The binder covers a surface of lumazine-binding protein where a short helix lies beside several strands and their connecting loops. Aromatic and aliphatic side chains share this patch with acidic and other polar groups.

Target sequence: MSVTNMSDYEAITGLIQHYINGAISGKGSDMKPAFHDDATIFGYVGPDLFAGPIQGLYDWNDTNGPAKNLIFHIASMDIVGTIASVRVETDDWTGHRFTDFFNVLKLDGEWKIMNKIFHLHQ

Starting design, a minibinder of 67 residues: NNLTPEEEAANRERLREFKERFAASYERKVEEAREAGGEEAAREAAREMVELGKFFLKGFLLMLARQ

Folding the sequences together gives this model.
Amino acid sequence: MSVTNMSDYEAITGLIQHYINGAISGKGSDMKPAFHDDATIFGYVGPDLFAGPIQGLYDWNDTNGPAKNLIFHIASMDIVGTIASVRVETDDWTGHRFTDFFNVLKLDGEWKIMNKIFHLHQ
Amino acid sequence: NNLTPEEEAANRERLREFKERFAASYERKVEEAREAGGEEAAREAAREMVELGKFFLKGFLLMLARQ
Repeated sequence: MSVTNMSDYEAITGLIQHYINGAISGKGSDMKPAFHDDATIFGYVGPDLFAGPIQGLYDWNDTNGPAKNLIFHIASMDIVGTIASVRVETDDWTGHRFTDFFNVLKLDGEWKIMNKIFHLHQ
Repeated sequence: NNLTPEEEAANRERLREFKERFAASYERKVEEAREAGGEEAAREAAREMVELGKFFLKGFLLMLARQ
């Protein structure tokens, strides 16, 4: 395996850390640095599709509150030029386990998450 | 699923907090919309927040039942 650029890996990891910090704090605004303003989110909660602008994630985070014991790991990160695909596993997000797939883009020299698709484990 | 009295009390408190946080977000979003686009924008934001609230509450209750 070759790492295309260590600084890209570190920058994208930093985006994931902003996302995780916001989940832990329960403040959607702490997540904002990770995401492009036009980012989207999709995933099922039970039988219902949660879909739309990333603002919905911030709103959920504000409403759900802090996930103070949340743990995570980056299960994979594939970086190709100006794009990346990242899989993150989280546990104890207020007692729940998620798998997230992130699509990430370098825009004007800055990495931002453009899309999150998630799975809520049973 | 049989919960202890302590678990039932904790769930009631979590639900209360959830509803309180949503109400604060609702009020904030509607007022922001009013400031940006007047009463029509506020009414549209309110309708959207009602639907979001229904979705959030349903999801929260489902997640709460799993614990």

Binder helix 1 lies against target residues D59 to G65. Helix 2 also meets this stretch, and extends from target D48 and F50 to H96 and Q122. Nothing here is measured: all structures and outcomes come from computational prediction. Each step is compared with the reference, the best design so far, which is initially the starting design.

## Step 1: R21Y and Q67N

Together, R21Y and Q67N bring a large predicted loss. In the reference, R21 on binder helix 1 hydrogen-bonds to the backbone of target T63 and N64, and the binder's terminal Q67 to that of target T94. The variant cannot be placed reliably, and the effects of the two edits cannot be separated.

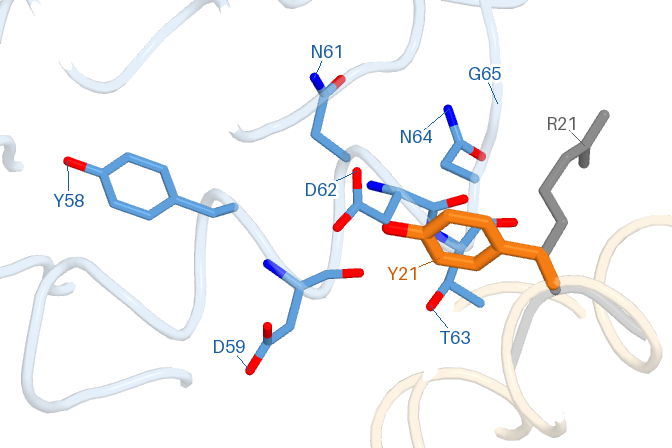
R21Y overlaid on the earlier pose near target D62, T63, N64 and G65, with the old side chain gray, the new one orange and target residues blue. The close-ups each come from a single predicted structure, whose polar contacts are dashed; the discussion ignores those that don't recur across predictions.

## Step 2: G59F

G59F outperforms the reference in silico. The glycine on binder helix 2 only grazes target V45, whereas phenylalanine rests against V45, D48, F50 and W60. Filling this largely hydrophobic space probably outweighs the contacts that binder F55 loses with target D48 and L49. The edit is carried forward.

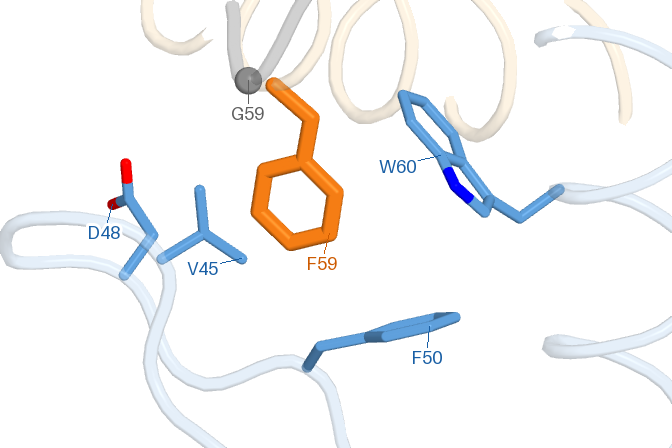
G59F with target V45, D48, F50 and W60.

## Step 3: R21S

With R21S, the design ranks far worse. The arginine's hydrogen bonds to the backbone of target T63 and N64 give way to a complex with no dependable arrangement. Serine is presumably too short to reach the end of that target helix, where exposed carbonyls suit a positively charged donor.

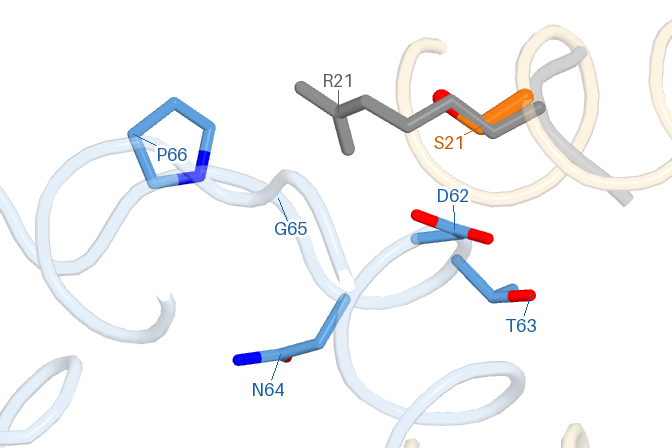
R21S with target D62 through P66.

## Step 4: M63N

M63N is expected to reduce affinity. On binder helix 2, methionine lies among the rings of target W60, H96 and F98. Asparagine keeps H96 and hydrogen-bonds to the target's T94 backbone, but leaves W60 and F98. A short amide seems a poor replacement for nonpolar bulk here.

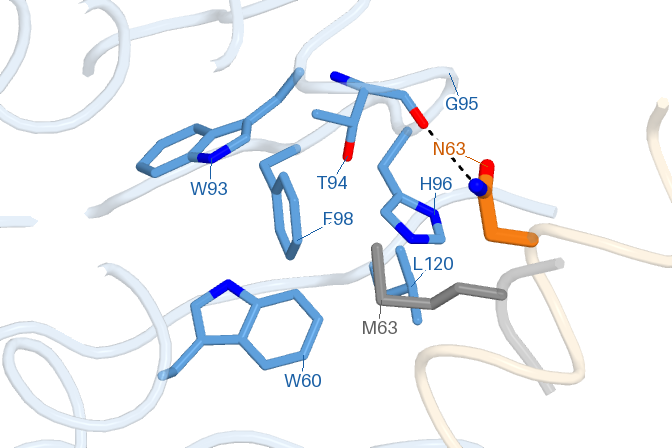
M63N with target W60, T94, H96 and F98.

## Step 5: Q67L

Q67L leaves the ranking about the same and is not retained. In this reference, the binder's last residue only brushes target T94 and H96, and leucine finds no lasting partner. There appears to be little for a hydrophobic side chain to gain.

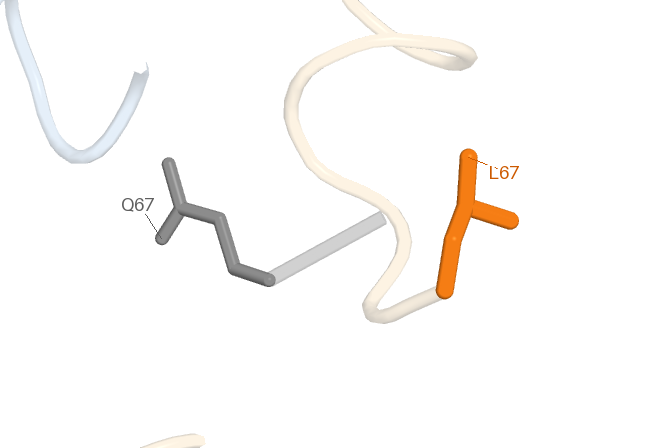
Q67L, with the old binder overlaid on the new pose and no target residue near enough to draw.

## Step 6: R66M

R66M yields a large predicted gain and sets a new reference. Near the end of binder helix 2, both side chains touch target L120 and Q122, though methionine gives up a hydrogen bond to the H121 backbone. An uncharged chain plausibly suits the target leucine better. Binder Q67 also settles against target H96.

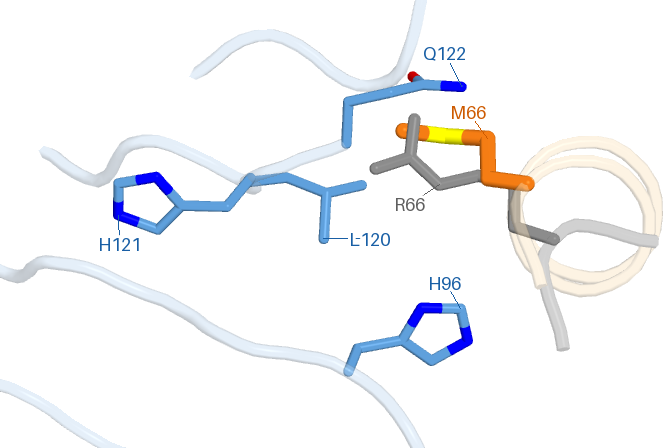
R66M with target H96, L120, H121 and Q122.

## Step 7: M66Q and Q67S

The variant carrying M66Q and Q67S is expected to be a weaker binder. Methionine's packing against target L120 and Q122 dwindles to glancing contacts with H96, L120 and H121. Serine loses the hydrogen bond to target T94 and scarcely reaches H96. Either edit could be responsible.

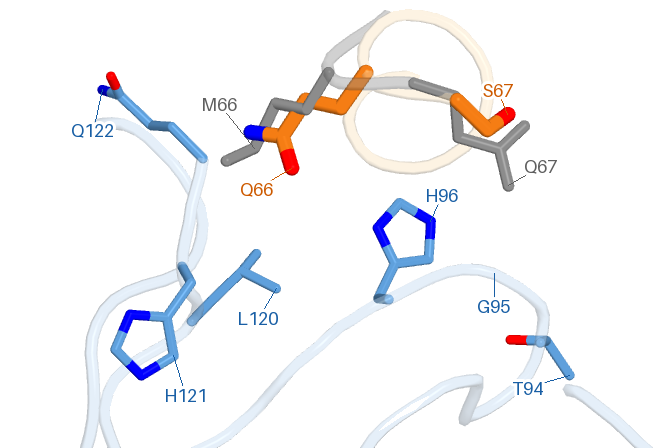
M66Q and Q67S with target T94, H96, L120 and Q122.

## Step 8: F22Q

F22Q underperforms by a wide margin in silico. Both residues contact target T63 from binder helix 1, but binder F56 loses its own contact with that threonine. The ring may brace neighboring side chains, a role for which a new salt bridge between binder R28 and target D62 apparently cannot compensate.

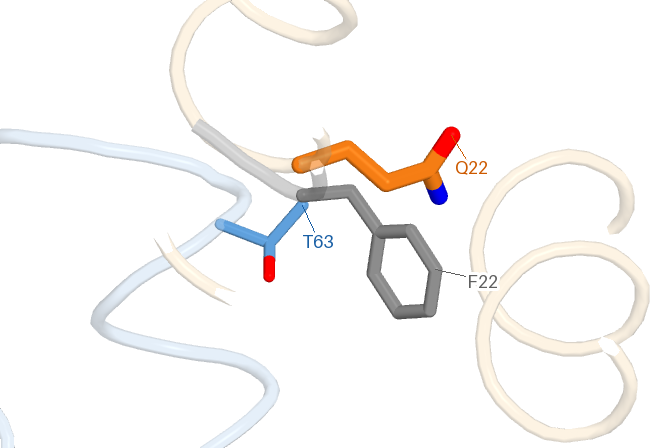
F22Q with target T63.

## Step 9: F18Y

F18Y ranks far worse than the reference. Phenylalanine on binder helix 1 meets target W60, T63 and N64. Tyrosine keeps the latter two, while both it and binder F59 part from target W60. These losses need not be the cause; the added hydroxyl may itself be hard to accommodate.

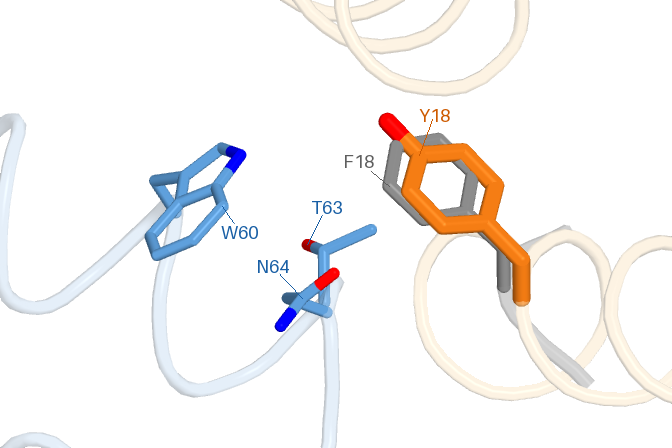
F18Y with target W60, T63 and N64.

## Step 10: M63L

M63L makes no appreciable difference to the ranking, so methionine stays. Leucine preserves contact with target V45, W60 and H96, including the backbone hydrogen bond to H96, and trades F98 for L120. Set beside asparagine, it suggests that nonpolar character matters more here than exact shape.

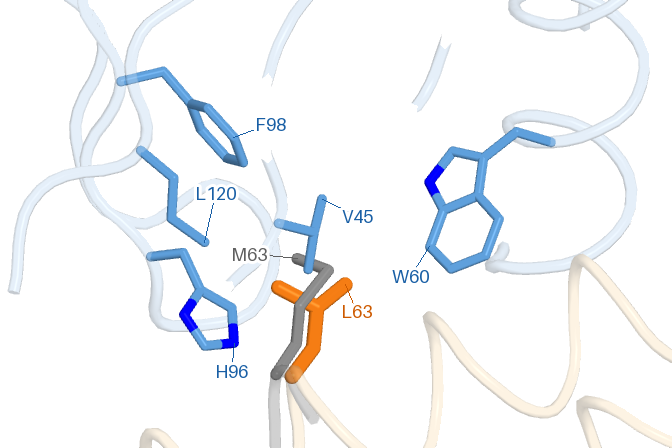
M63L with target V45, W60, H96, F98 and L120.

## Step 11: F60Y

For F60Y, the result is a predicted loss. Phenylalanine on binder helix 2 only skims target W60 and N64. Tyrosine sits more closely against W60, while binder F55 loses target F50. The contacts offer no clear explanation, although partly burying a hydroxyl could be costly.

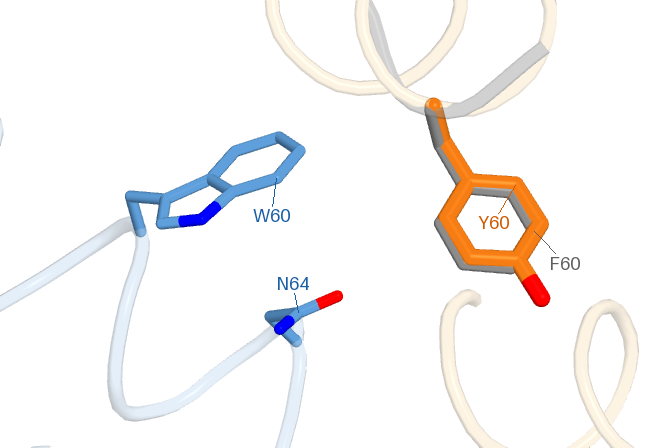
F60Y with target W60 and N64.

## Step 12: F18I

F18I ranks about level with the reference, which stands. Isoleucine retains only a faint touch on target T63, binder F59 loses target W60, and binder R21 loses its bond to target N64. New hydrogen bonds from binder R14 to that asparagine may make up the difference.

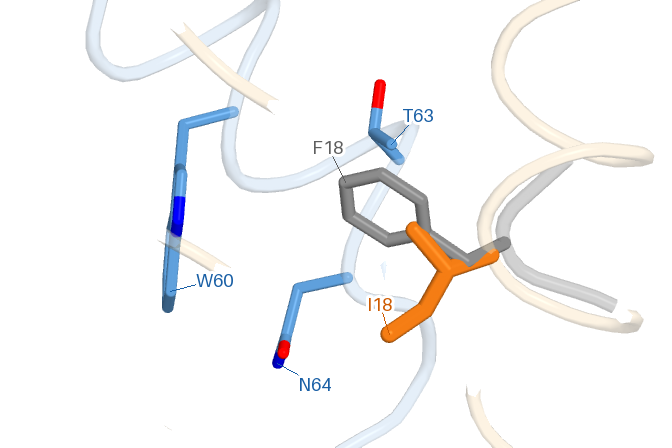
F18I with target W60, T63 and N64.

## Step 13: F56H and Q67H

Combining F56H with Q67H is expected to reduce affinity. On binder helix 2, H56 gains a hydrogen bond to target T63 but loses the phenylalanine's contact with F50. Binder H67 lacks the bond to target T94, and the salt bridge from binder K29 to target D59 disappears. Neither edit is tested alone.

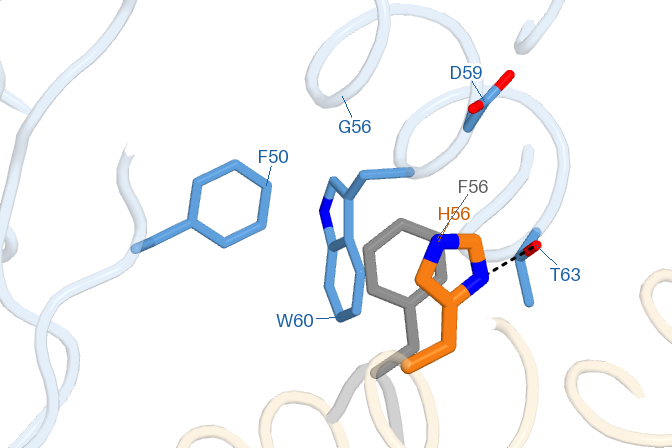
F56H with target F50, D59, W60 and T63.

## Step 14: F56W

F56W produces a large predicted loss. Phenylalanine spans target F50, D59, W60 and T63, whereas tryptophan keeps only W60. The larger ring probably cannot seat itself in the same space, so greater size buys less contact.

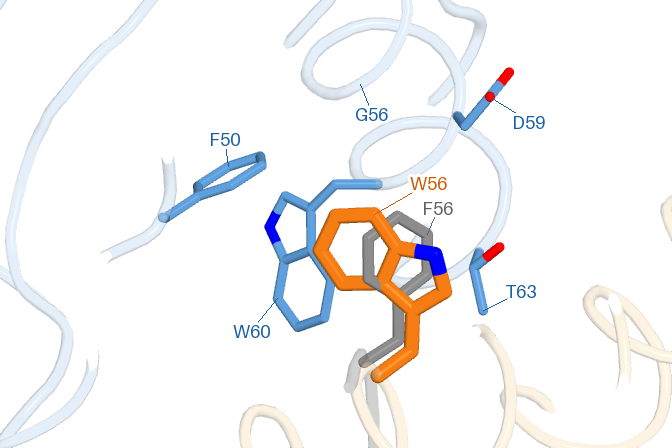
F56W with target F50, D59, W60 and T63.

## Step 15: F18V

F18V is roughly neutral in silico and is not kept. Like isoleucine, valine withdraws from target W60 and N64 and hardly reaches T63, while binder R14 hydrogen-bonds to target N64. Since both smaller residues give up W60 without penalty, the tyrosine result more likely reflects its hydroxyl.

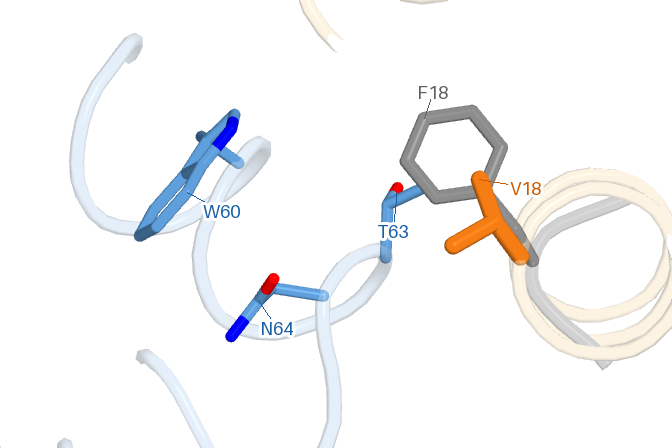
F18V with target W60, T63 and N64.

## Step 16: S25L and L62T

S25L with L62T ranks better, and both edits enter the reference. On binder helix 1, leucine reaches target D59 where serine had no stable contact. On helix 2, threonine touches target V45 as leucine did. Binder R21 and R28 engage target D62, and binder R14 bonds to the target's T94 backbone, while binder K58 leaves target D48. The added packing may help, but the credit belongs to the pair.

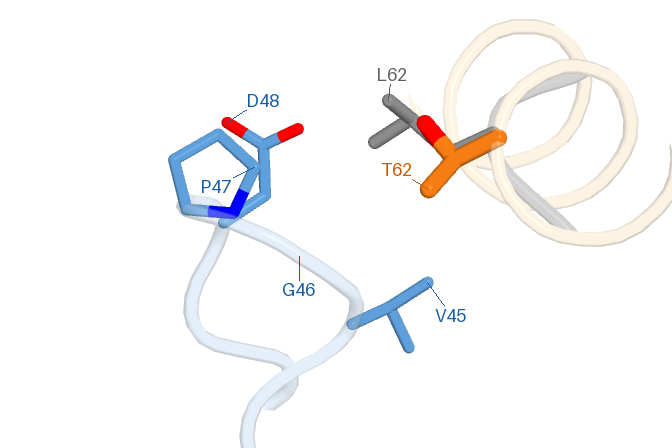
L62T with target V45, G46, P47 and D48.

## Step 17: F55L

Predicted affinity is essentially unchanged by F55L, and the reference stays. Binder F55 has no persistent target contact by now, and leucine merely grazes target L49, suggesting a peripheral position on helix 2.

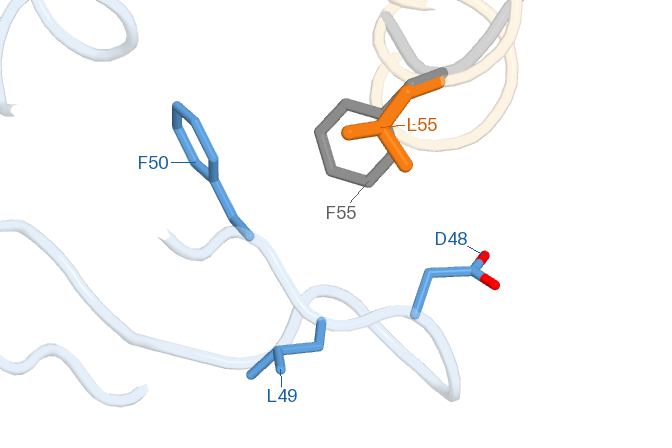
F55L with target D48, L49 and F50.

## Step 18: M49A

M49A performs on a par with the reference in silico and is not adopted. Neither side chain on binder helix 2 holds a contact with the target, which probably explains why shortening it matters little.

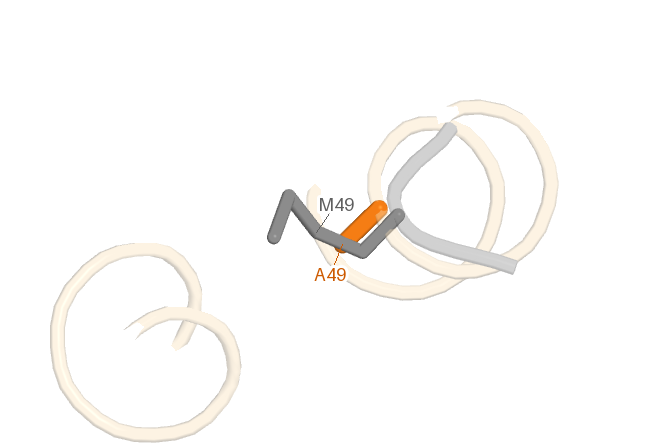
M49A, with no target residue close enough to draw.

## Step 19: R47K

With R47K, the ranking holds steady and the reference is retained. The edit conserves charge at a helix 2 position where neither residue engages the target. As in the previous two steps, binder R14 loses its bond to target T94 at no evident cost.

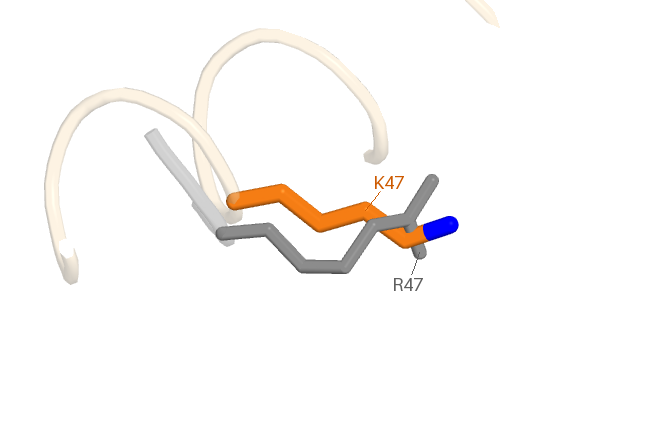
R47K, with no target residue in drawing range.

## What the target asks of a binder

The best design overall comes from step 16. It carries S25L, G59F, L62T and R66M, and is expected to be a far stronger binder than the start.

Final sequence: NNLTPEEEAANRERLREFKERFAALYERKVEEAREAGGEEAAREAAREMVELGKFFLKFFLTMLAMQ

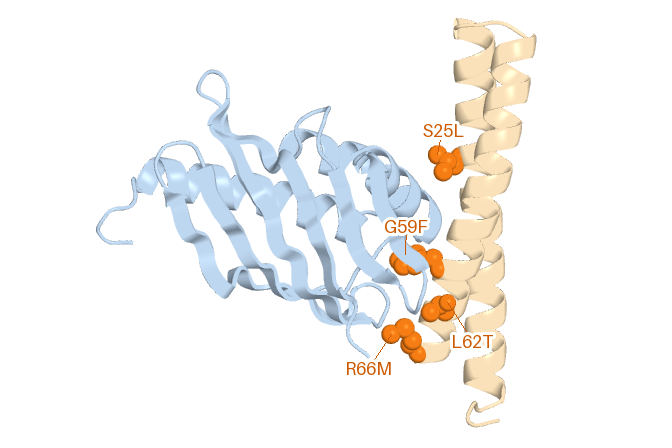
The final complex, with the target pale blue, the binder pale orange and side chains that differ from the start as orange spheres.

The predictions favor a nonpolar face on binder helix 2: phenylalanines at 56 and 59 against target F50 and W60, methionine or leucine at 63 beside target W60 and H96, and methionine at 66 against target L120. On helix 1, they favor R21 for reaching the target backbone near N64, F22 beside target T63, and phenylalanine, isoleucine or valine at 18. Binder L25 and T62 are favored as a pair. Binder R28 and K29 complement target D62 and D59 in the model, although neither is varied.

The predictions argue against serine at binder position 21, polar amides at 22 or 63, tyrosine at 18 or 60, and tryptophan at 56, while positions 47, 49 and 55 tolerate the substitutions tried. Overall, they favor hydrophobic side chains sized to fit around target W60, with charged and hydrogen-bonding groups at the rim.